# Nanobody designs against a carrier domain-containing protein from Gammaproteobacteria

Target sequence: MGLDAVEFIISIEKHYSITLPDEDLEGLAVVGNFVVYVANACEMQNGNEIEFEEVYETVKCFLYRDFNIPANEINLKSHFVNDLGMG

Starting nanobody, numbered sequentially along the chain: QVQLVESGGGSVQAGGSLRLSCAASGSTLSTYTVGWFRQAPGKEREGVAALIVRYDFAYYADSVKGRFTVSLDNAKNTVYLQMNSLKPEDTALYYCAANSRNRPNYFNDKKYDYWGQGTQVTVSA

Modelled complex:
């Protein structure tokens, strides 16, 4: 996990006021699985039921804003490192 | 309103394969999440796989990852569950369910509004 990935995780944690355990990062390397995990964490930790689409749009927004990855290069099956270069 | 009918269940020996179908009528599935659940005798119903149809994205329980695959045939308005490398512990009554919203915890059966009647899968040792 590179510095880009750590910064991205921290940005998501701050945005949603959640904690994303480091030990789970290997299983969350695909965008769609990460989106589901974040949405579940919001409900489990804060009681906030956020729709999948809202989290997905936030993830795409942060990837563009912070890492210059255009939305049209991102899909739910993308691997953060292998496909999007966040290594 | 959507109605769901499962089919494709049966008996198979361990290591075998089955494909379940979930045919939908009354509405297209385009904005639905379709979940597959199973319930073995004496156990609680558990989520197996979910397809967020709009995004063609499948989410799987750890116990079936790599063995089960969900797919959609838009023309037939039908979702499939391909089950490979079946094990006796996969024996259960399998249900498909539809959730009209893409709300998280896709394996929480209370999130699903529409249910099929189920199809039996039996895997012999």
């Amino acid at each position: 996990m590179g510095l880009d990935a750590v910064e991205f995780i921290i940005s998501i944690e701050k945005h949603y006021s959640i904690t994303l355990p480091d030990e789970d990062l290997e299983g969350l390397a695909v965008v769609g699985n990460f989106v589901v995990y974040v949405a579940n964490a919001c409900e489990m930790q804060n009681g906030n039921e956020i729709e999948f689409e809202e989290v997905y749009e936030t993830v795409k927004c942060f990837l563009y804003r912070d890492f210059n990855i255009p939305a049209n290069e991102i899909n739910l099956k993308s691997h953060f490192v292998n496909d999007l270069g966040m290594g | 309103q959507v109605q769901l009918v499962e089919s494709g269940g049966g008996s198979v020996q361990a290591g075998g394969s089955l494909r379940l179908s979930c045919a939908a009528s009354g509405s297209t599935l385009s904005t639905y999440t379709v979940g597959w659940f199973r319930q073995a005798p004496g156990k609680e119903r558990e989520g197996v796989a979910a397809l967020i149809v709009r995004y063609d994205f499948a989410y799987y329980a750890d116990s079936v990852k790599g063995r089960f695959t969900v797919s959609l045939d838009n023309a037939k308005n039908t979702v499939y569950l391909q089950m490979n490398s079946l094990k006796p512990e996969d024996t259960a009554l399998y249900y498909c369910a539809a959730n009209s919203r893409n709300r998280p915890n896709y394996f929480n059966d209370k999130k699903y509004d529409y249910w099929g009647q189920g199809t039996q899968v039996t895997v012999s040792a």

All structures here were computed, and every effect on binding is a judgment from a prediction model's scoring of the interface, not a measurement.

## Design 1: arginine in place of Tyr106

With arginine in place of Tyr106 in the nanobody's CDR3, predicted affinity was lower than for the starting design, which remained the incumbent. The tyrosine had rested against the target's Val36 and Phe52, and the variant could not be docked with confidence. A flexible, charged side chain was probably a poor substitute for an aromatic ring on this hydrophobic patch.

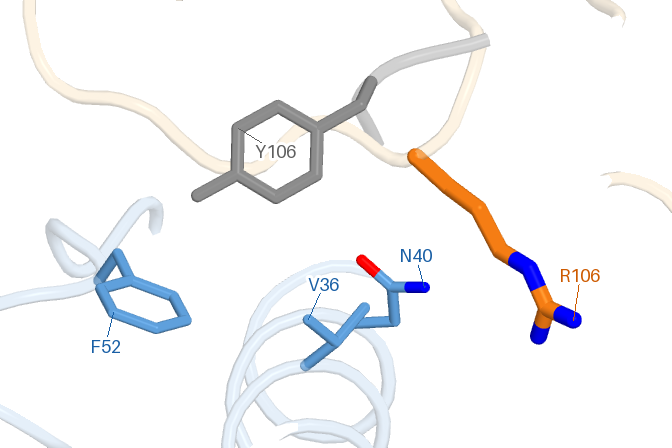
Arginine in place of Tyr106, laid onto the earlier pose near target Val36, Asn40 and Phe52, with the old side chain gray, the new one orange and the target's residues blue. Each close-up shows one of several predicted models, with close polar atoms joined by dashes; the text follows the consensus of the predictions, so the two can differ.

## Design 2: leucine in place of Tyr55, tryptophan in place of Phe57

Leucine in place of Tyr55 and tryptophan in place of Phe57, both in CDR2, together reduced predicted binding and were dropped. Tyr55 had touched the target's Phe52, Glu53, Tyr56 and Leu76, while Phe57 lay against target Gly32, Asn33 and Leu76. Both replacements were hydrophobic, but they reshaped this face of the loop, and no reliable complex emerged. This design alone could not assign the loss to either change.

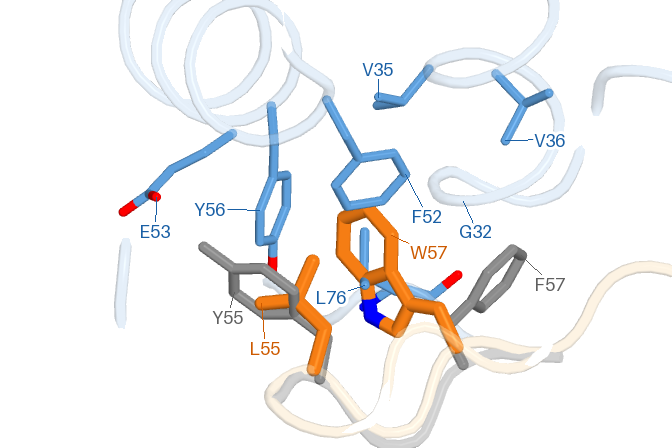
Leucine in place of Tyr55 and tryptophan in place of Phe57, laid onto the earlier pose near target Gly32, Val36, Phe52, Glu53, Tyr56 and Leu76.

## Design 3: tryptophan in place of Phe57

On its own, tryptophan in place of Phe57 was inferior by the score, so phenylalanine stayed. The nanobody's placement was again uncertain. The phenyl ring had sat close to the target's helix at Gly32, where the absence of a side chain allows a near approach, and the larger indole may not have fitted. This change could have accounted for the loss in design 2, leaving the effect of Leu55 unknown.

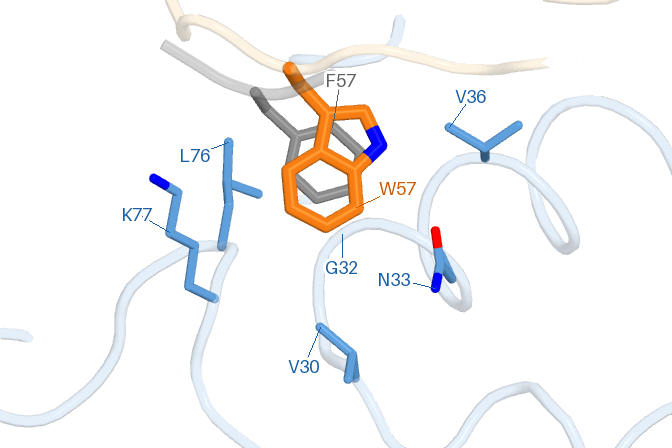
Tryptophan in place of Phe57, with target Gly32, Asn33, Val36 and Leu76.

## Design 4: arginine in place of Lys111

Predicted binding was essentially unchanged by arginine in place of Lys111 in CDR3, and the incumbent stood. Lysine had formed salt bridges with the target's Glu43 and Glu49, whereas arginine paired only with Glu43. Either positive side chain seemed to suit this acidic spot, although the need for a charge was not tested.

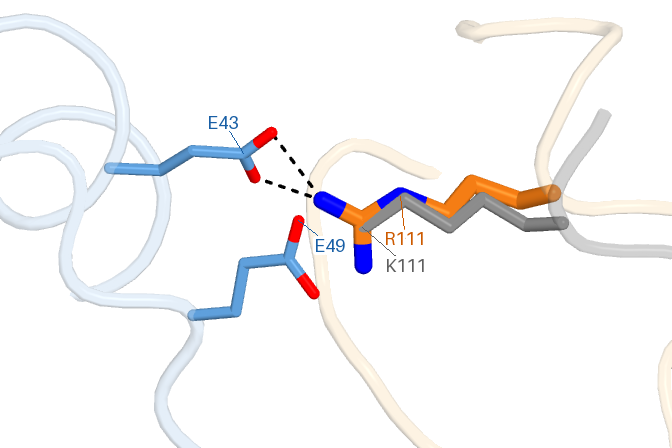
Arginine in place of Lys111, with target Glu43 and Glu49.

## Design 5: glutamine in place of Tyr55, aspartate in place of Phe57

Predicted affinity was far lower with glutamine in place of Tyr55 and aspartate in place of Phe57, and neither was kept. The model found no dependable binding arrangement. The pair removed the CDR2 rings that had met the target's Phe52 and Leu76, and brought a negative charge to a partly nonpolar site on an acidic protein. Lost hydrophobic contact and the cost of burying a carboxylate were plausible causes, but the changes could not be judged separately.

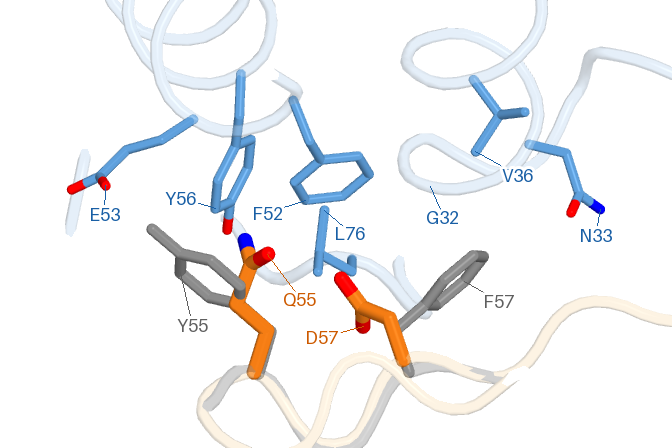
Glutamine in place of Tyr55 and aspartate in place of Phe57, laid onto the earlier pose near target Gly32, Asn33, Phe52, Glu53, Tyr56 and Leu76.

## Design 6: serine in place of Asp56

Serine in place of Asp56 in CDR2 left predicted binding about where it was and was not adopted. The aspartate's salt bridge to the target's Lys77 gave way to a glancing contact. Charge pairs exposed to water often contribute little net energy, which may explain why this one was dispensable.

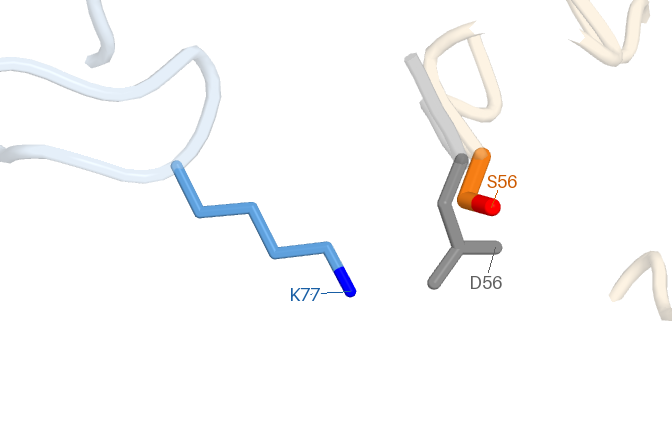
Serine in place of Asp56, with target Lys77.

## Design 7: proline in place of Asn102

Proline in place of Asn102 in CDR3 was level with the incumbent by the score, so asparagine remained. Asn102 had made a backbone-to-backbone hydrogen bond with the target's Phe52. Proline, which has no amide hydrogen to donate, only brushed target Glu51 and Phe52. Its rigidity may have offset the lost bond, but the contacts did not explain the tie.

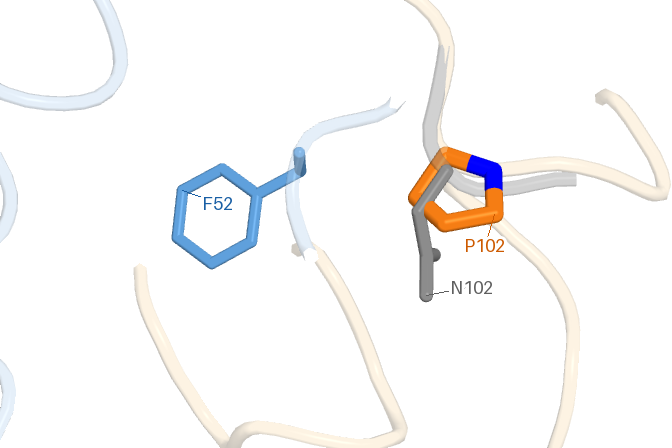
Proline in place of Asn102, with target Phe52.

## Design 8: glutamine in place of Arg103

Glutamine in place of Arg103 in CDR3 made no clear difference to predicted affinity and was set aside. Arginine had leaned on the target's Glu49 without forming a salt bridge, and glutamine merely grazed the target loop from Glu49 to Glu51. The salt bridge between nanobody Arg54 and target Glu53 also disappeared, suggesting that neither interaction carried much weight.

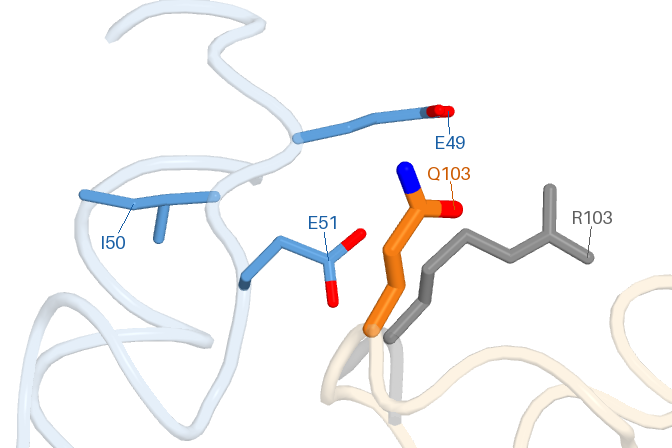
Glutamine in place of Arg103, with target Glu49, Ile50 and Glu51.

## Design 9: methionine in place of Tyr106

Methionine in place of Tyr106 was expected to hurt binding, and tyrosine was retained. Although methionine offered a nonpolar side chain to the target's Val36 and Phe52, the complex could not be modelled reliably. Taken with the arginine result, this suggested that the site favored the broad, rigid shape of a ring, and that hydrophobicity alone was insufficient.

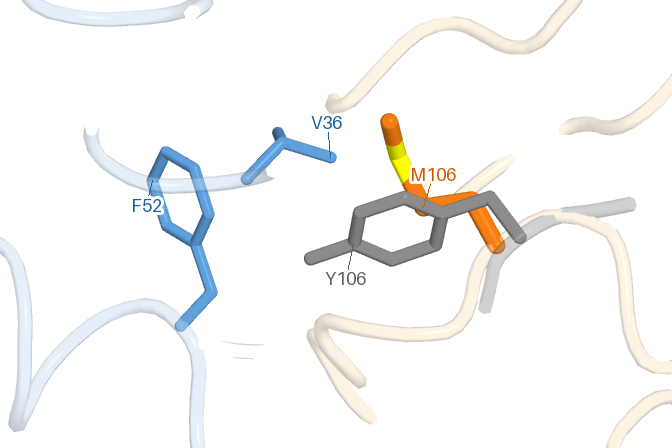
Methionine in place of Tyr106, with target Val36 and Phe52.

## Design 10: leucine in place of Arg54

With leucine in place of Arg54 in CDR2, predicted binding was effectively unchanged, and the starting design remained the incumbent. The salt bridge to the target's Glu53 was lost, and leucine found no consistent partner. As design 8 had suggested, this charge pair appeared to add little.

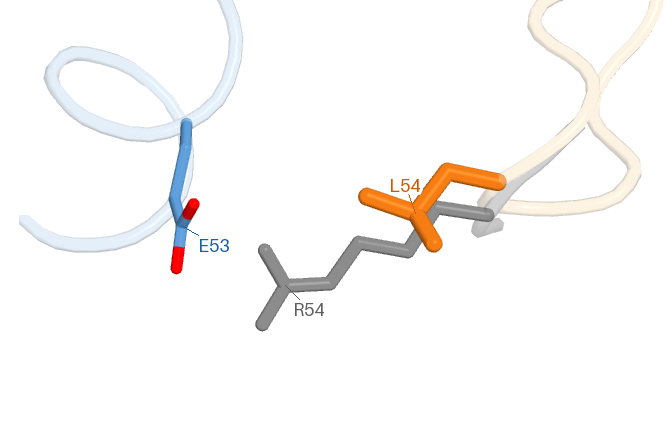
Leucine in place of Arg54, with target Glu53.

## Design 11: serine in place of Tyr55, valine in place of Tyr59

Serine in place of Tyr55 and valine in place of Tyr59, both in CDR2, improved predicted binding, and this design became the incumbent. Ser55 gave up the tyrosine's contacts with target Tyr56 and Leu76, but still touched target Phe52 and now hydrogen-bonded to target Glu53. Val59 met the target's Val36, as tyrosine had.

Neighboring nanobody residues gained contacts too: Arg54 settled against target Glu53, and Phe57 reached target Val36 and Phe52. Trimming bulky side chains may have let the loop seat more closely, though neither change could take the credit alone.

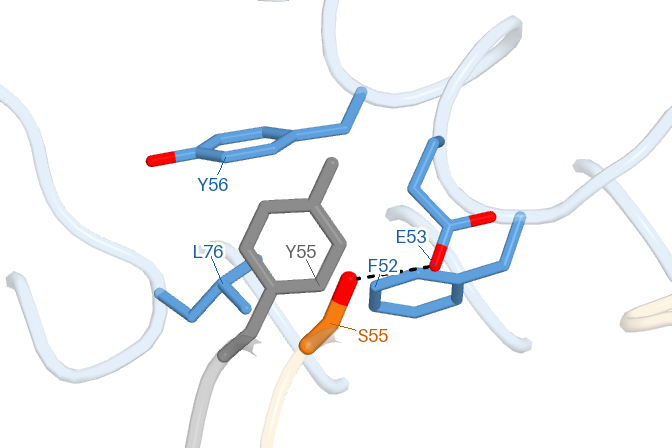
Serine in place of Tyr55, with target Phe52, Glu53, Tyr56 and Leu76.

## Design 12: serine in place of Asn102

Predicted affinity was higher with serine in place of Asn102, which was carried forward alongside Ser55 and Val59. In the incumbent, Asn102 had hydrogen-bonded to the backbone of the target's Phe52 and to target Glu53, while also pressing against that glutamate. Serine kept the hydrogen bonds and shed the additional contact. A smaller polar residue may have made these bonds with less crowding, but no new interaction accounted for the gain.

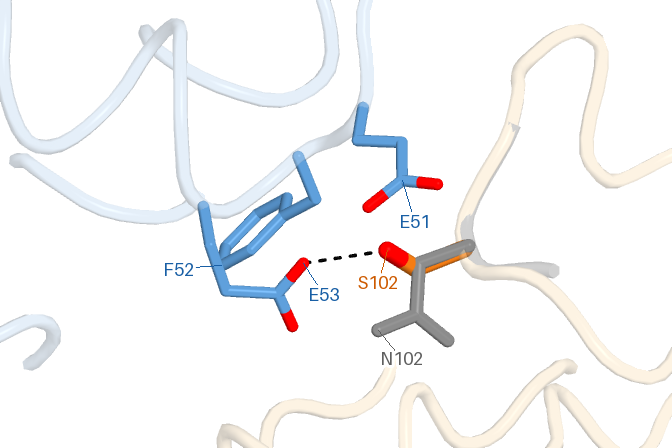
Serine in place of Asn102, with target Glu51, Phe52 and Glu53.

## Design 13: phenylalanine in place of Val59

Phenylalanine in place of Val59 was superior by the score and joined Ser55 and Ser102 in a new incumbent. Both side chains contacted the target's Val36, but a ring offers more nonpolar surface to cover it. In CDR3, Tyr106 also gained a backbone hydrogen bond to target Asn40. The larger residue may therefore have helped position the nanobody along the target's helix.

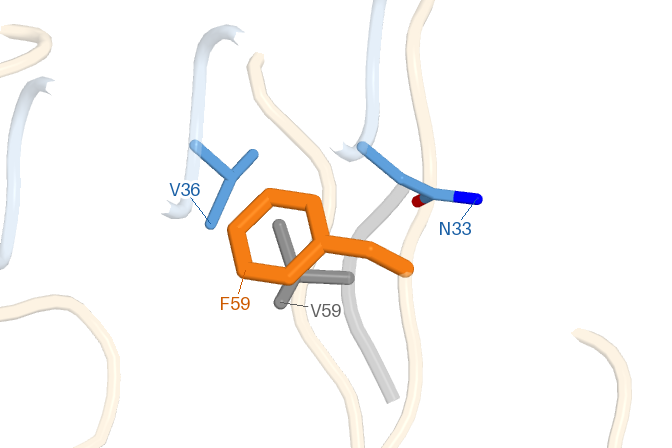
Phenylalanine in place of Val59, with target Asn33 and Val36.

## Design 14: tyrosine in place of Phe59, asparagine in place of Ser102

Tyrosine in place of Phe59 and asparagine in place of Ser102, both starting residues, sharply reduced predicted binding, and the incumbent stood. Tyr59 still met the target's Val36. Asn102 kept the hydrogen bonds to target Phe52 and Glu53 and again pressed on the glutamate. Nanobody Tyr106, however, lost both its hydrogen bond to target Asn40 and its packing there.

Asparagine had already trailed serine in design 12, so it probably contributed. The tyrosine hydroxyl may also have been unwelcome near a nonpolar contact, but its share was not isolated.

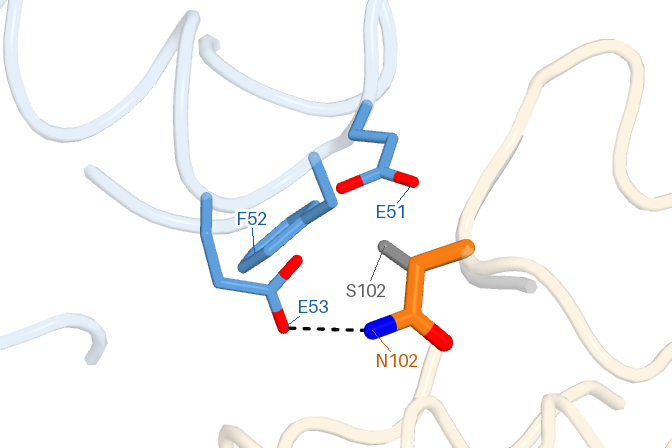
Asparagine in place of Ser102, with target Glu51, Phe52 and Glu53.

## Design 15: alanine in place of Ile52

Alanine in place of the nanobody's Ile52, in CDR2, was expected to hurt binding badly and was discarded. The isoleucine had lain against the target's Phe52, and without it no trustworthy complex was obtained. A methyl group was probably too short to reach the ring, leaving a gap in the hydrophobic center of the interface.

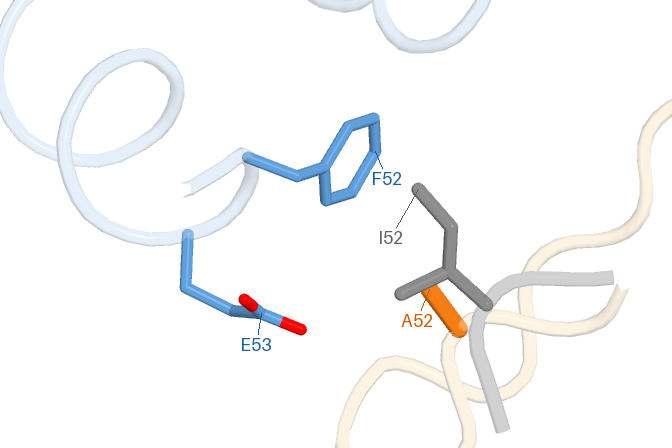
Alanine in place of nanobody Ile52, with target Phe52 and Glu53.

## Design 16: leucine in place of Phe59

Leucine in place of Phe59 gave lower predicted affinity, so phenylalanine stayed. Leucine maintained the contact with the target's Val36, but nanobody Tyr106 lost its hydrogen bond and packing with target Asn40 and touched target Phe52 instead. Like valine, leucine seemed able to cover Val36 without supporting the arrangement of Tyr106 seen with phenylalanine.

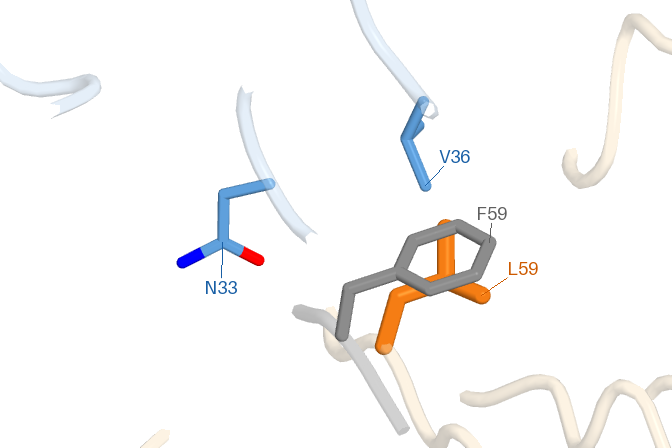
Leucine in place of Phe59, with target Asn33 and Val36.

## Design 17: asparagine in place of Phe59

Predicted binding was greatly reduced by asparagine in place of Phe59, and the change was dropped. Where phenylalanine had covered the target's Val36, the variant's position could no longer be established. Asparagine is close to leucine in size but fared worse, which pointed to polarity as an added cost: a valine side chain offers an amide no hydrogen bonds to replace those with water.

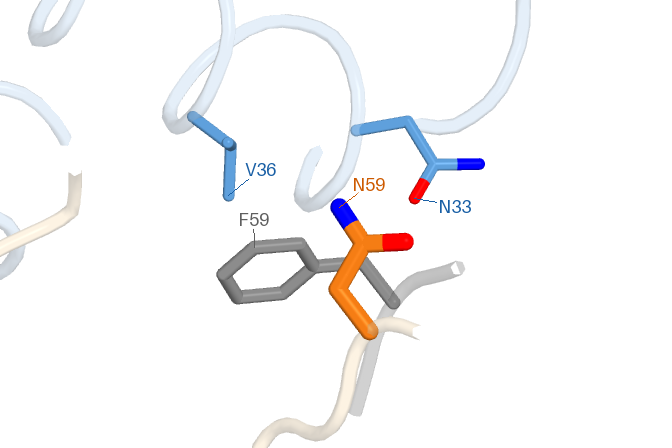
Asparagine in place of Phe59, with target Asn33 and Val36.

## Design 18: phenylalanine in place of Pro104

Phenylalanine in place of Pro104 in CDR3 was far inferior by the score, and proline was kept. The proline had nestled among the target's Ala39, Asn40, Glu43 and Glu49, whereas the variant yielded no convincing complex. The larger ring may have overfilled this space, and removing proline may have loosened the loop. A single substitution could not distinguish these explanations.

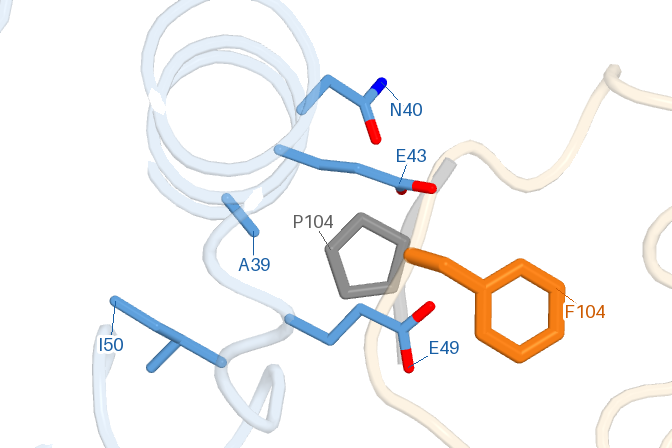
Phenylalanine in place of Pro104, with target Ala39, Asn40, Glu43 and Glu49.

## Design 19: glutamine in place of Ile52

With glutamine in place of the nanobody's Ile52, predicted affinity was much lower, and the incumbent held. The model could not settle on a binding position once the isoleucine's contact with target Phe52 was removed. Alanine had kept nonpolar character without bulk, and glutamine kept bulk while adding polarity. Their similar outcomes suggested that the site needed both size and hydrophobicity.

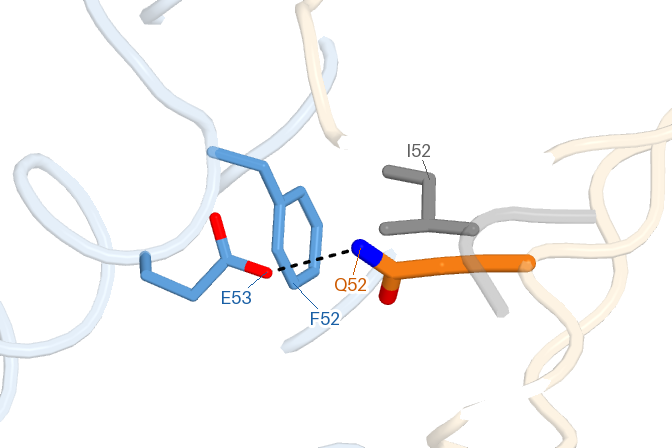
Glutamine in place of nanobody Ile52, with target Phe52 and Glu53.

## The overall best design

Design 13 was the best, with far higher predicted affinity than the start and a confidently modelled interface. It carried serine in place of Tyr55, phenylalanine in place of Tyr59 and serine in place of Asn102.

Its sequence: QVQLVESGGGSVQAGGSLRLSCAASGSTLSTYTVGWFRQAPGKEREGVAALIVRSDFAFYADSVKGRFTVSLDNAKNTVYLQMNSLKPEDTALYYCAANSRSRPNYFNDKKYDYWGQGTQVTVSA

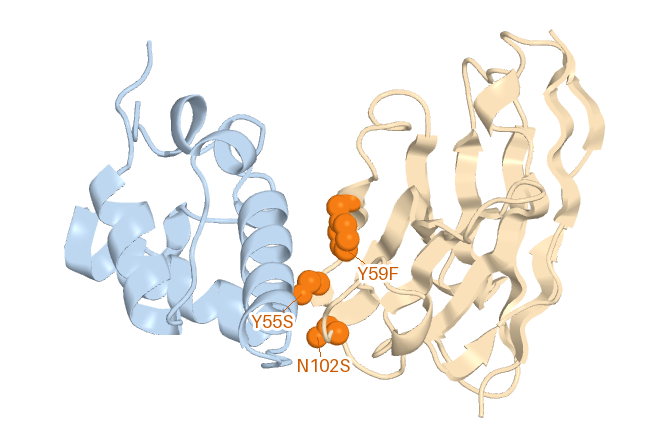
The whole final complex, with the target pale blue, the nanobody pale orange and the side chains that differ from the start as orange spheres.

## What the predictions favored for this target

The predictions favored closely fitted hydrophobic side chains around the target's Val36 and Phe52. In the nanobody, that meant a substantial nonpolar residue such as isoleucine at 52, phenylalanine at 57 and 59, and tyrosine at 106. The best model placed Tyr106 along target Val36, Ala39 and Asn40, with a backbone hydrogen bond to Asn40, and the compact Pro104 nearby.

Small polar residues suited the nanobody positions beside target Phe52 and Glu53. Ser102 hydrogen-bonded to both, and Ser55 bonded to Glu53, although its predicted benefit was seen only together with a change at 59.

Individual salt bridges seemed less important, since those from nanobody Arg54 and Asp56 could be removed with little predicted effect. Lysine or arginine served at nanobody position 111, facing target Glu43. Nanobody Arg101 paired with target Glu51 in the best design but was never varied.

The changes to avoid, by these predictions, were small or polar residues at nanobody position 52, a polar amide at 59, flexible chains in place of Tyr106, and larger rings at 57 or 104.